Designing a minibinder against the histidine kinase CikA

How can a small protein cover a surface that mixes oily side chains, charged groups and exposed backbone? Nonpolar patches call for close packing, while polar groups shut away from water need new partners. This site on the circadian input-output histidine kinase CikA, from a Chloroflexota bacterium, presents both demands across its helices, loops and a short strand.

Target sequence, possibly one domain of the protein: MESRQMRWYWEELVLADIVQFAVDGTQALAIQKGLEISVDLGDDLPNLWNDRDRLVQVVTNLLSNSIKFTPDNGQVKIKAKAVATDGQPPNLEVCVSDTGIGIQPSDYEEIFKKFKQGGDTLADKPRGTGLGLPICREIVDHFGGKIWVESTPGKGSSFYFTVPVTDGPSVQAEGEEISIGPG

Starting binder, 92 residues: MIYEVGAILSDIPEEKVEMVRSFVREVDDVFVTGPLLMEKDEEKGIVRISGITIFLDVESEEEAEEEAKKVLAEFLELDEDEFEMEVEIEEL

In silico complex, binder last:
């Protein structure tokens, strides 16, 4: 069998649009549990060059996970900020946090456990840990970000991922650096 | 009741996947994301598609599986008996 394919459709994106689409797609789930989803994105976030549907998949999977493990009448919050370090490319850091039951440290490895090839992929996933966290890790690793969790059992969880910020052609159109065709 | 269905599809004809970029959509209270991976068997001309998630408001796990297969068959323009689906289902 030829190798696995993660097909990617790169375009210029606004994080707020991605977050809003994922929130809209999961709003019925939150309403059913009486959960409040709030969004607090930073001002003036840079545009991203990435795959829209892949980022929607990440945010959706983190939201559904937080909704699943947050008791009725809890809260889920999405925040984002630009993170810049001297001498390094900037990143967007996105956080999906909840007031849920939290995660035991012994489960951190298990919730992100990479699924295996073949017909046993779903069979290796623990029940009730969320179907999407390994998917999120695969996506985030592919575009060069990082994903992690900070949690205190009984107090809730915060799931973080980073998205490298790259110049998009529509913002800084630099023809010489973009796909120099012989044409 | 709202269910989260994680799906893996097998025995998909290769030509059916070349026209599908993603399954991300919301139609009639069904919300779909994915796929994550497509694994091709070039000798057989079939594909395994994994990392699909479907959120459905139905009355049982059995109905969730049935509706999930129907939705994915429509995306692929296949009959439901033309591919195999493995699922993990959780009520949210």
């Amino acid at each position: 069998m030829e190798s696995r394919q993660m097909r990617w459709y790169w375009e210029e994106l606004v994080l707020a649009d991605i977050v809003q689409f994922a929130v809209d797609g999961t709003q019925a789930l939150a309403i059913q549990k009486g959960l409040e989803i709030s969004v607090d994105l930073g001002d003036d976030l840079p545009n991203l060059w990435n795959d829209r549907d892949r980022l929607v998949q990440v945010v959706t999977n983190l939201l559904s996970n937080s909704i699943k493990f947050t008791p009725d009448n809890g809260q889920v919050k999405i925040k984002a900020k630009a993170v810049a370090t001297d001498g390094q490319p900037p990143n967007l850091e996105v956080c999906v946090s909840d007031t849920g039951i939290g995660i035991q440290p012994s489960d951190y490895e298990e919730i992100f456990k990479k699924f295996k090839q073949g017909g046993d992929t779903l069979a290796d996933k623990p029940r009730g840990t969320g179907l999407g966290l390994p998917i999120c890790r695969e996506i985030v690793d592919h575009f060069g970000g990082k994903i992690w969790v900070e949690s205190t059992p009984g107090k809730g969880s915060s799931f973080y991922f980073t998205v490298p910020v790259t110049d998009g052609p529509s913002v800084q159109a630099e023809g010489e650096e973009i796909s120099i065709g012989p044409g | 009741m709202i269910y989260e269905v994680g799906a893996i599809l097998s025995d998909i004809p290769e030509e059916k996947v070349e026209m599908v970029r993603s399954f991300v959509r919301e139609v009639d209270d069904v919300f779909v994301t994915g796929p994550l991976l497509m694994e091709k068997d070039e000798e057989k001309g079939i594909v395994r598609i994994s990392g699909i998630t479907i959120f459905l408001d139905v009355e049982s796990e059995e109905e969730a599986e049935e509706e999930a297969k129907k939705v994915l068959a429509e995306f692929l323009e296949l009959d439901e008996d033309e591919f195999e689906m493995e699922v993990e289902i959780e009520e949210l």

All structures and binding outcomes here are predictions from modelled interfaces, not measurements. Each candidate is compared with the baseline, the best design so far, and every replacement is in the binder.

If you try E4→K, what would you anticipate for binding? Prediction: a decline. On the binder's first strand, E4 forms a salt bridge with target K68 and a hydrogen bond to target S64. Lysine keeps the S64 bond and adds contacts with target N61 and L131, but loses the salt bridge. Putting a positive charge near K68 probably costs more than those additions return. Backbone hydrogen bonds to target R7 and R54 also disappear.

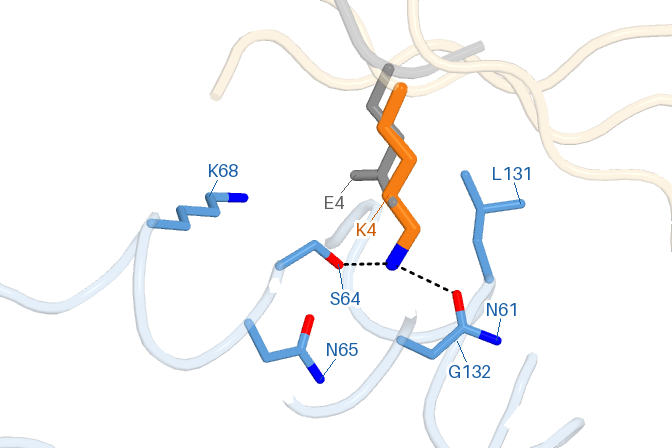
E4→K beside target N61, S64, K68 and L131, with the old side chain gray, the new one orange and target residues blue. In every panel, a dashed line is a polar contact in that particular model; the text counts only contacts that most of the models share.

Your budget covers only variants expected to improve binding. Does G6→H qualify? Prediction: it doesn't; binding goes down. Binder G6, on the same strand, only grazes target L131. Histidine packs against that leucine, and binder S22 gains contact with target R54, but the same backbone bonds to R7 and R54 are lost. The ring may be too bulky to fit without disturbing the rest of the interface.

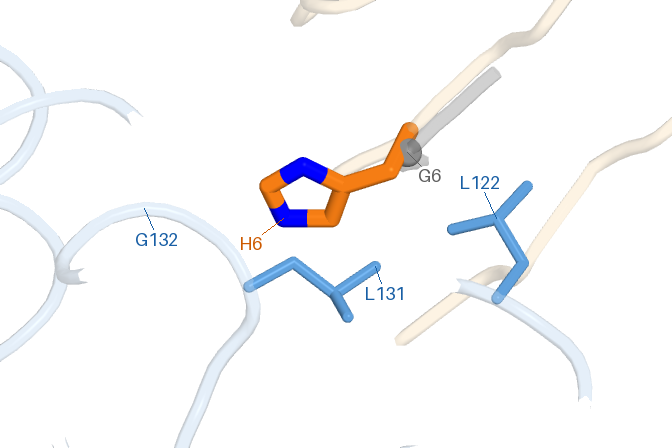
G6→H with target L122, L131 and G132.

Would F31→Y/L92→E be preferred over the baseline for engaging the target? Prediction: yes, it binds better. On the binder's third strand, tyrosine preserves phenylalanine's packing against target F21, G25 and T60, and adds a hydrogen bond to T60. At the binder's C terminus, glutamate gives up leucine's contacts with target L29, Q32 and K68. The pose shifts, losing the backbone bonds to target R7 and R54 while gaining contacts with target Q32, A123 and P126. This comparison cannot divide the credit between the replacements, and both enter the baseline.

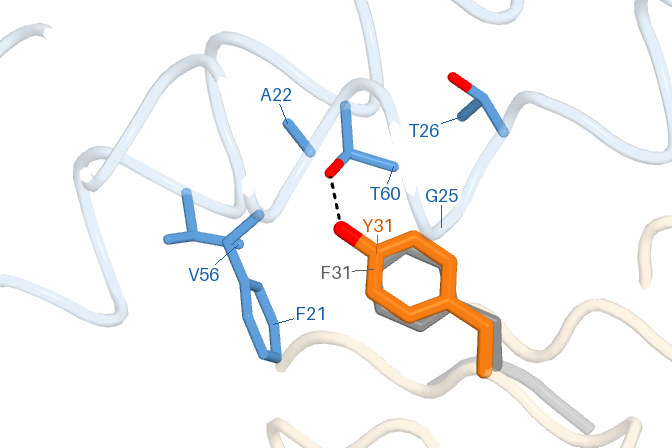
F31→Y with target F21, G25, V56 and T60.

What would you expect from the reversal Y31→F, with E92 left in place? Prediction: a decline. The binder's ring still rests against target F21, G25 and T60, but the hydrogen bond to T60 is gone. This candidate isolates the hydroxyl, and suggests that it helps by giving the threonine a polar partner within a closely packed patch. Y31 stays.

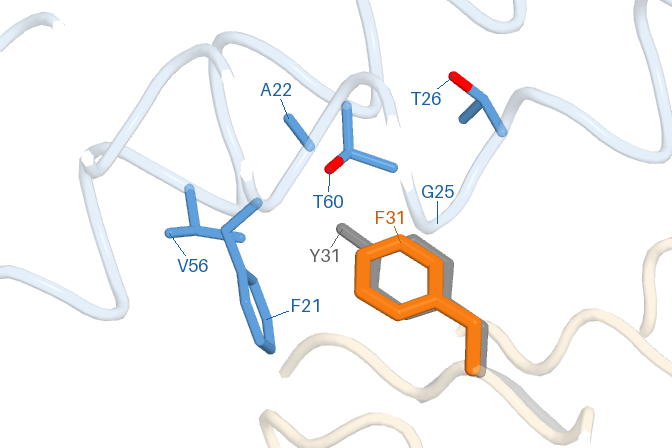
Y31→F with target F21, G25, V56 and T60.

If only expected gains earn a place in the budget, does M38→R qualify? Prediction: it doesn't; binding falls sharply. In the baseline, M38 on the binder's fourth strand pairs backbone to backbone with target R4 and packs against target M6. With arginine, the complex has no reliable modelled arrangement. Repulsion from target R4 and R7 is conceivable, but there are no trustworthy new contacts to check.

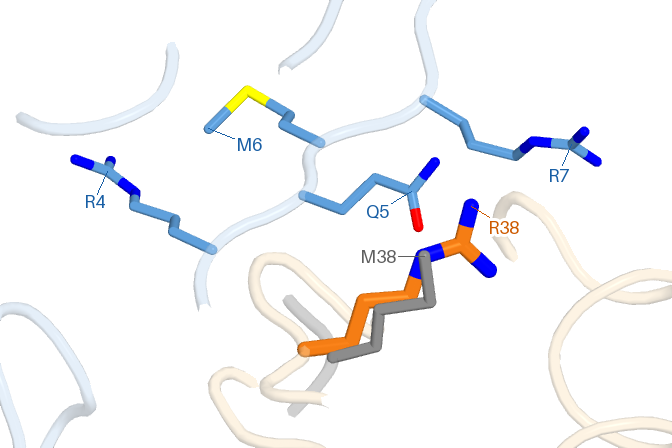
M38→R with target R4, Q5, M6 and R7.

Would the opposite charge, M38→E, be preferred? Prediction: no, the baseline binds far better. Again no dependable pose emerges, so the backbone pairing with target R4 and packing on target M6 cannot be confirmed. Simple repulsion cannot account for both charges faring badly. A likelier inference is that this position needs a nonpolar side chain where the two strands meet.

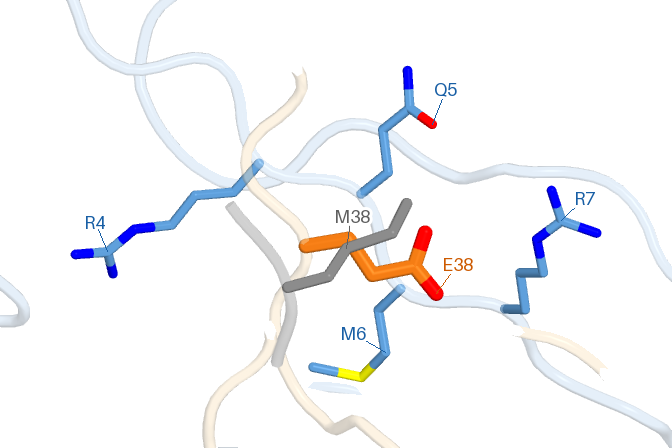
M38→E with target R4, Q5, M6 and R7.

What outcome would you anticipate from E26→N? Prediction: an improvement. Old and new side chains on the binder's second strand both just brush target F21, D24 and G25. Elsewhere, backbone bonds to target R7 and R54 return and binder L37 packs on target M6, while contacts with target S64, P126 and E138 drop away. Removing a negative charge near D24 may relieve repulsion, although the direct contacts do not explain the gain. N26 joins the baseline.

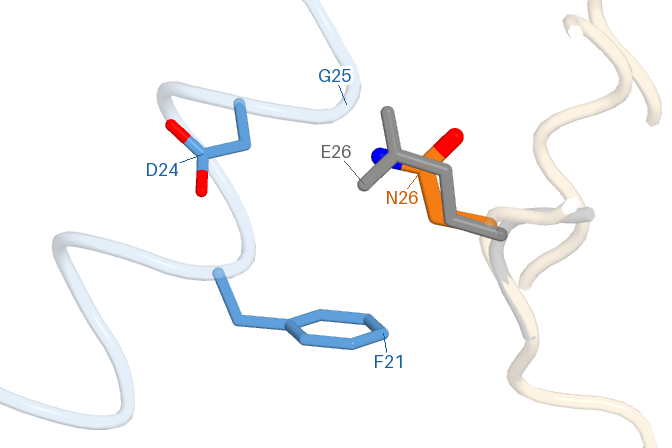
E26→N with target F21, D24 and G25.

On a budget reserved for expected improvements, does K40→E qualify? Prediction: it doesn't; binding is flat. Binder K40, on the fourth strand, makes a backbone hydrogen bond with target S3. Glutamate instead forms a salt bridge with target R4, while contacts with target R7, D53 and K125 are lost elsewhere. The new ion pair may merely offset those losses, and K40 remains.

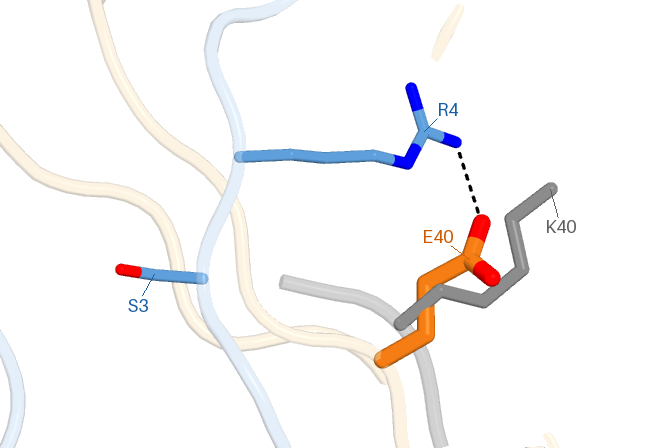
K40→E with target S3 and R4.

Would Y31→R engage the target better than the baseline does? Prediction: no, the baseline binds far better. Tyrosine's packing on target F21, G25 and T60 vanishes along with its hydrogen bond. Arginine finds no lasting contact, and the binder adopts a different pose. Although arginine can donate hydrogen bonds, its flexible, charged side chain seems a poor substitute for an aromatic ring here.

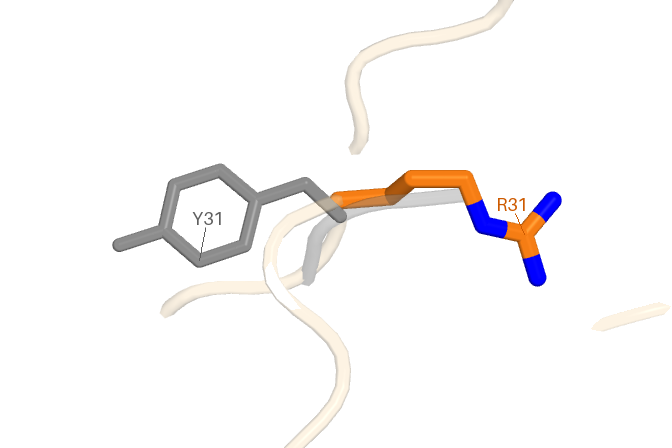
Y31→R, with the old binder laid onto the new pose and no target residue near enough to draw.

If you try V24→I, what would you expect? Prediction: a decline. In a binder loop, both residues pack against target F21 and D53. Binder E88 loses its packing and salt bridge with target K125, despite new contacts nearby with target D124 and P126. The extra methylene may nudge the binder out of its fit, though the local contacts show no clear cause.

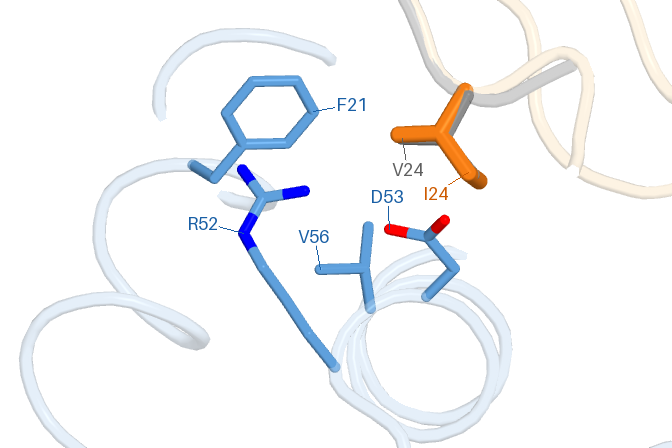
V24→I with target F21, R52, D53 and V56.

Does M38→I/E67→I qualify for a budget limited to expected gains? Prediction: it doesn't; binding is about level. In the current baseline, binder M38 pairs with the backbone of target Q5 and packs on target R7, and isoleucine does both. Position 67, on the binder's second helix, has no persistent target contact either way. Contacts with target M6 and K125 are lost elsewhere. The result fits a nonpolar preference at 38, though the two replacements could mask each other. Neither is kept.

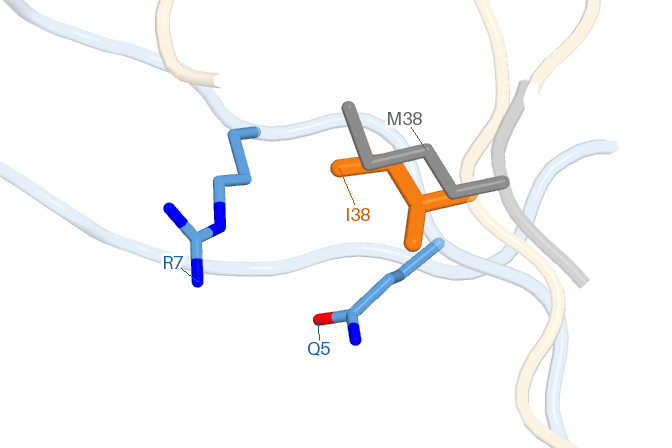
M38→I with target Q5 and R7.

Would I2→S/S22→H be preferred over the baseline? Prediction: no, the baseline binds far better. On the binder's first strand, I2 packs against target L29 and Q32 and makes a backbone bond to Q32. In a binder loop, S22 packs against and hydrogen-bonds to target D53. The variant yields no convincing pose. Serine may remove useful nonpolar surface, and histidine may crowd a small polar site, but neither can be blamed alone.

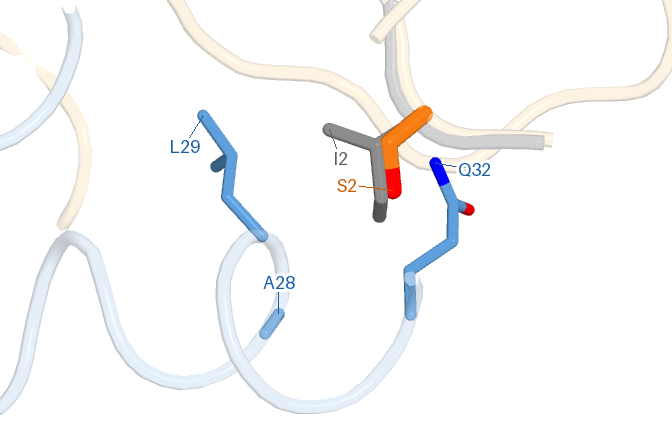
I2→S near target A28, L29 and Q32, with the variant laid onto the earlier design's pose.

What would you anticipate from E4→F? Prediction: a large decline. Binder E4 holds no lasting target contact in this baseline, yet phenylalanine leaves the complex without a reliable pose, so lost contacts do not explain the result. Both lysine and phenylalanine remove a negative charge near target K68, which may matter even when the salt bridge is not steady.

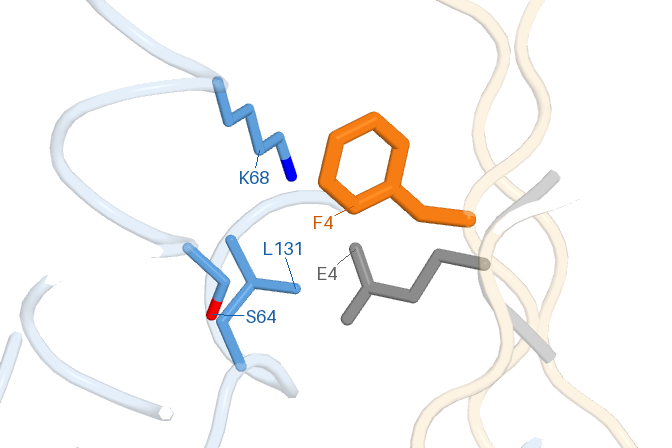
E4→F with target S64, K68 and L131.

With funds only for expected improvements, does E92→M qualify? Prediction: it qualifies; binding goes up. The binder's terminal glutamate now touches only target L29. Methionine packs against target L29, S64 and K68, while binder L36 and E90 gain packing on target E138 and K68, respectively. An uncharged side chain probably lies more comfortably across the leucine and the hydrocarbon stem of the lysine. M92 enters the baseline.

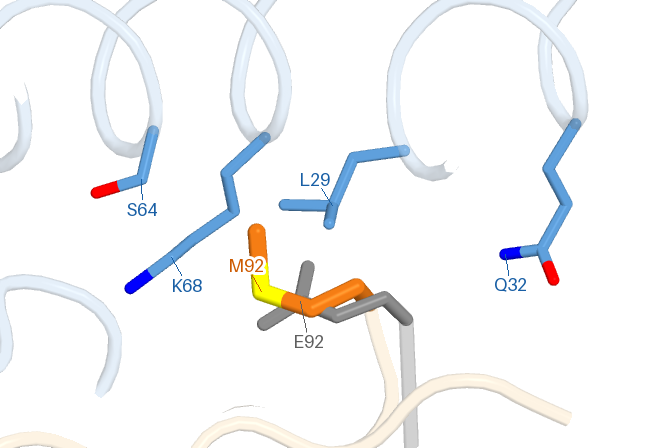
E92→M with target L29, Q32, S64 and K68.

Would M92→H be preferred for engaging the target? Prediction: no; neither binds better. Histidine keeps the packing on target L29 and K68, loses target S64, and adds a backbone hydrogen bond to target Q32. This end of the binder apparently accepts more than one largely uncharged side chain that covers the patch. M92 stays.

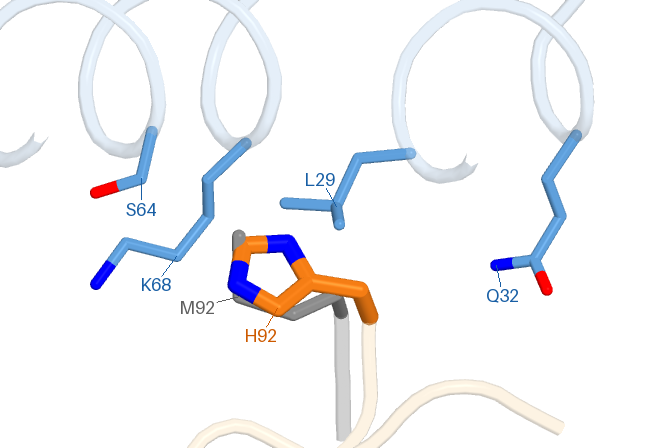
M92→H with target L29, Q32, S64 and K68.

The best design overall differs from the start by E26→N/F31→Y/L92→M. It is predicted to bind far better than the starting binder, and its interface is modelled with confidence.

Final binder: MIYEVGAILSDIPEEKVEMVRSFVRNVDDVYVTGPLLMEKDEEKGIVRISGITIFLDVESEEEAEEEAKKVLAEFLELDEDEFEMEVEIEEM

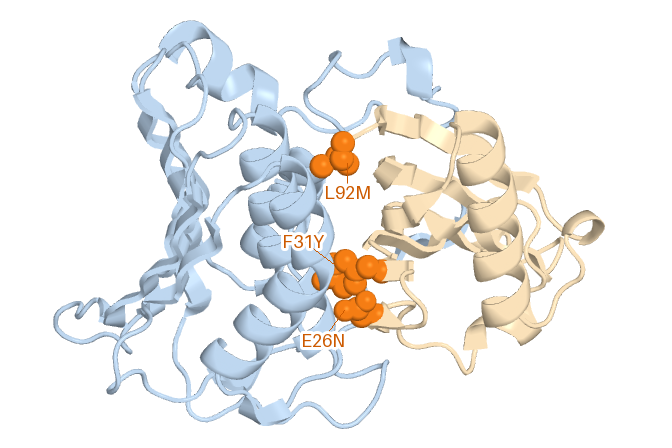
The final complex, with the target pale blue, the binder pale orange and side chains that differ from the start as orange spheres.

What does this target want from a binder? The predictions favor an aromatic ring with a hydroxyl at binder position 31, covering target F21 and G25 and bonding to T60. They favor a nonpolar side chain at 38, where the binder's fourth strand pairs with the target's backbone, and methionine or histidine at 92, against target L29 and K68. Near target D24, neutral asparagine is preferred to glutamate at binder position 26, while glutamate is the best residue tried at 4, near target K68.

The final model also rests on binder L36 against target M6, I135 and I139, binder F55 against target L29, T60 and S64, and a salt bridge from binder E90 to target K68, though none of these positions is varied here. The predictions argue against either charge at binder position 38, arginine at 31, lysine or phenylalanine at 4, added bulk at 6 or 24, and the pair I2→S/S22→H.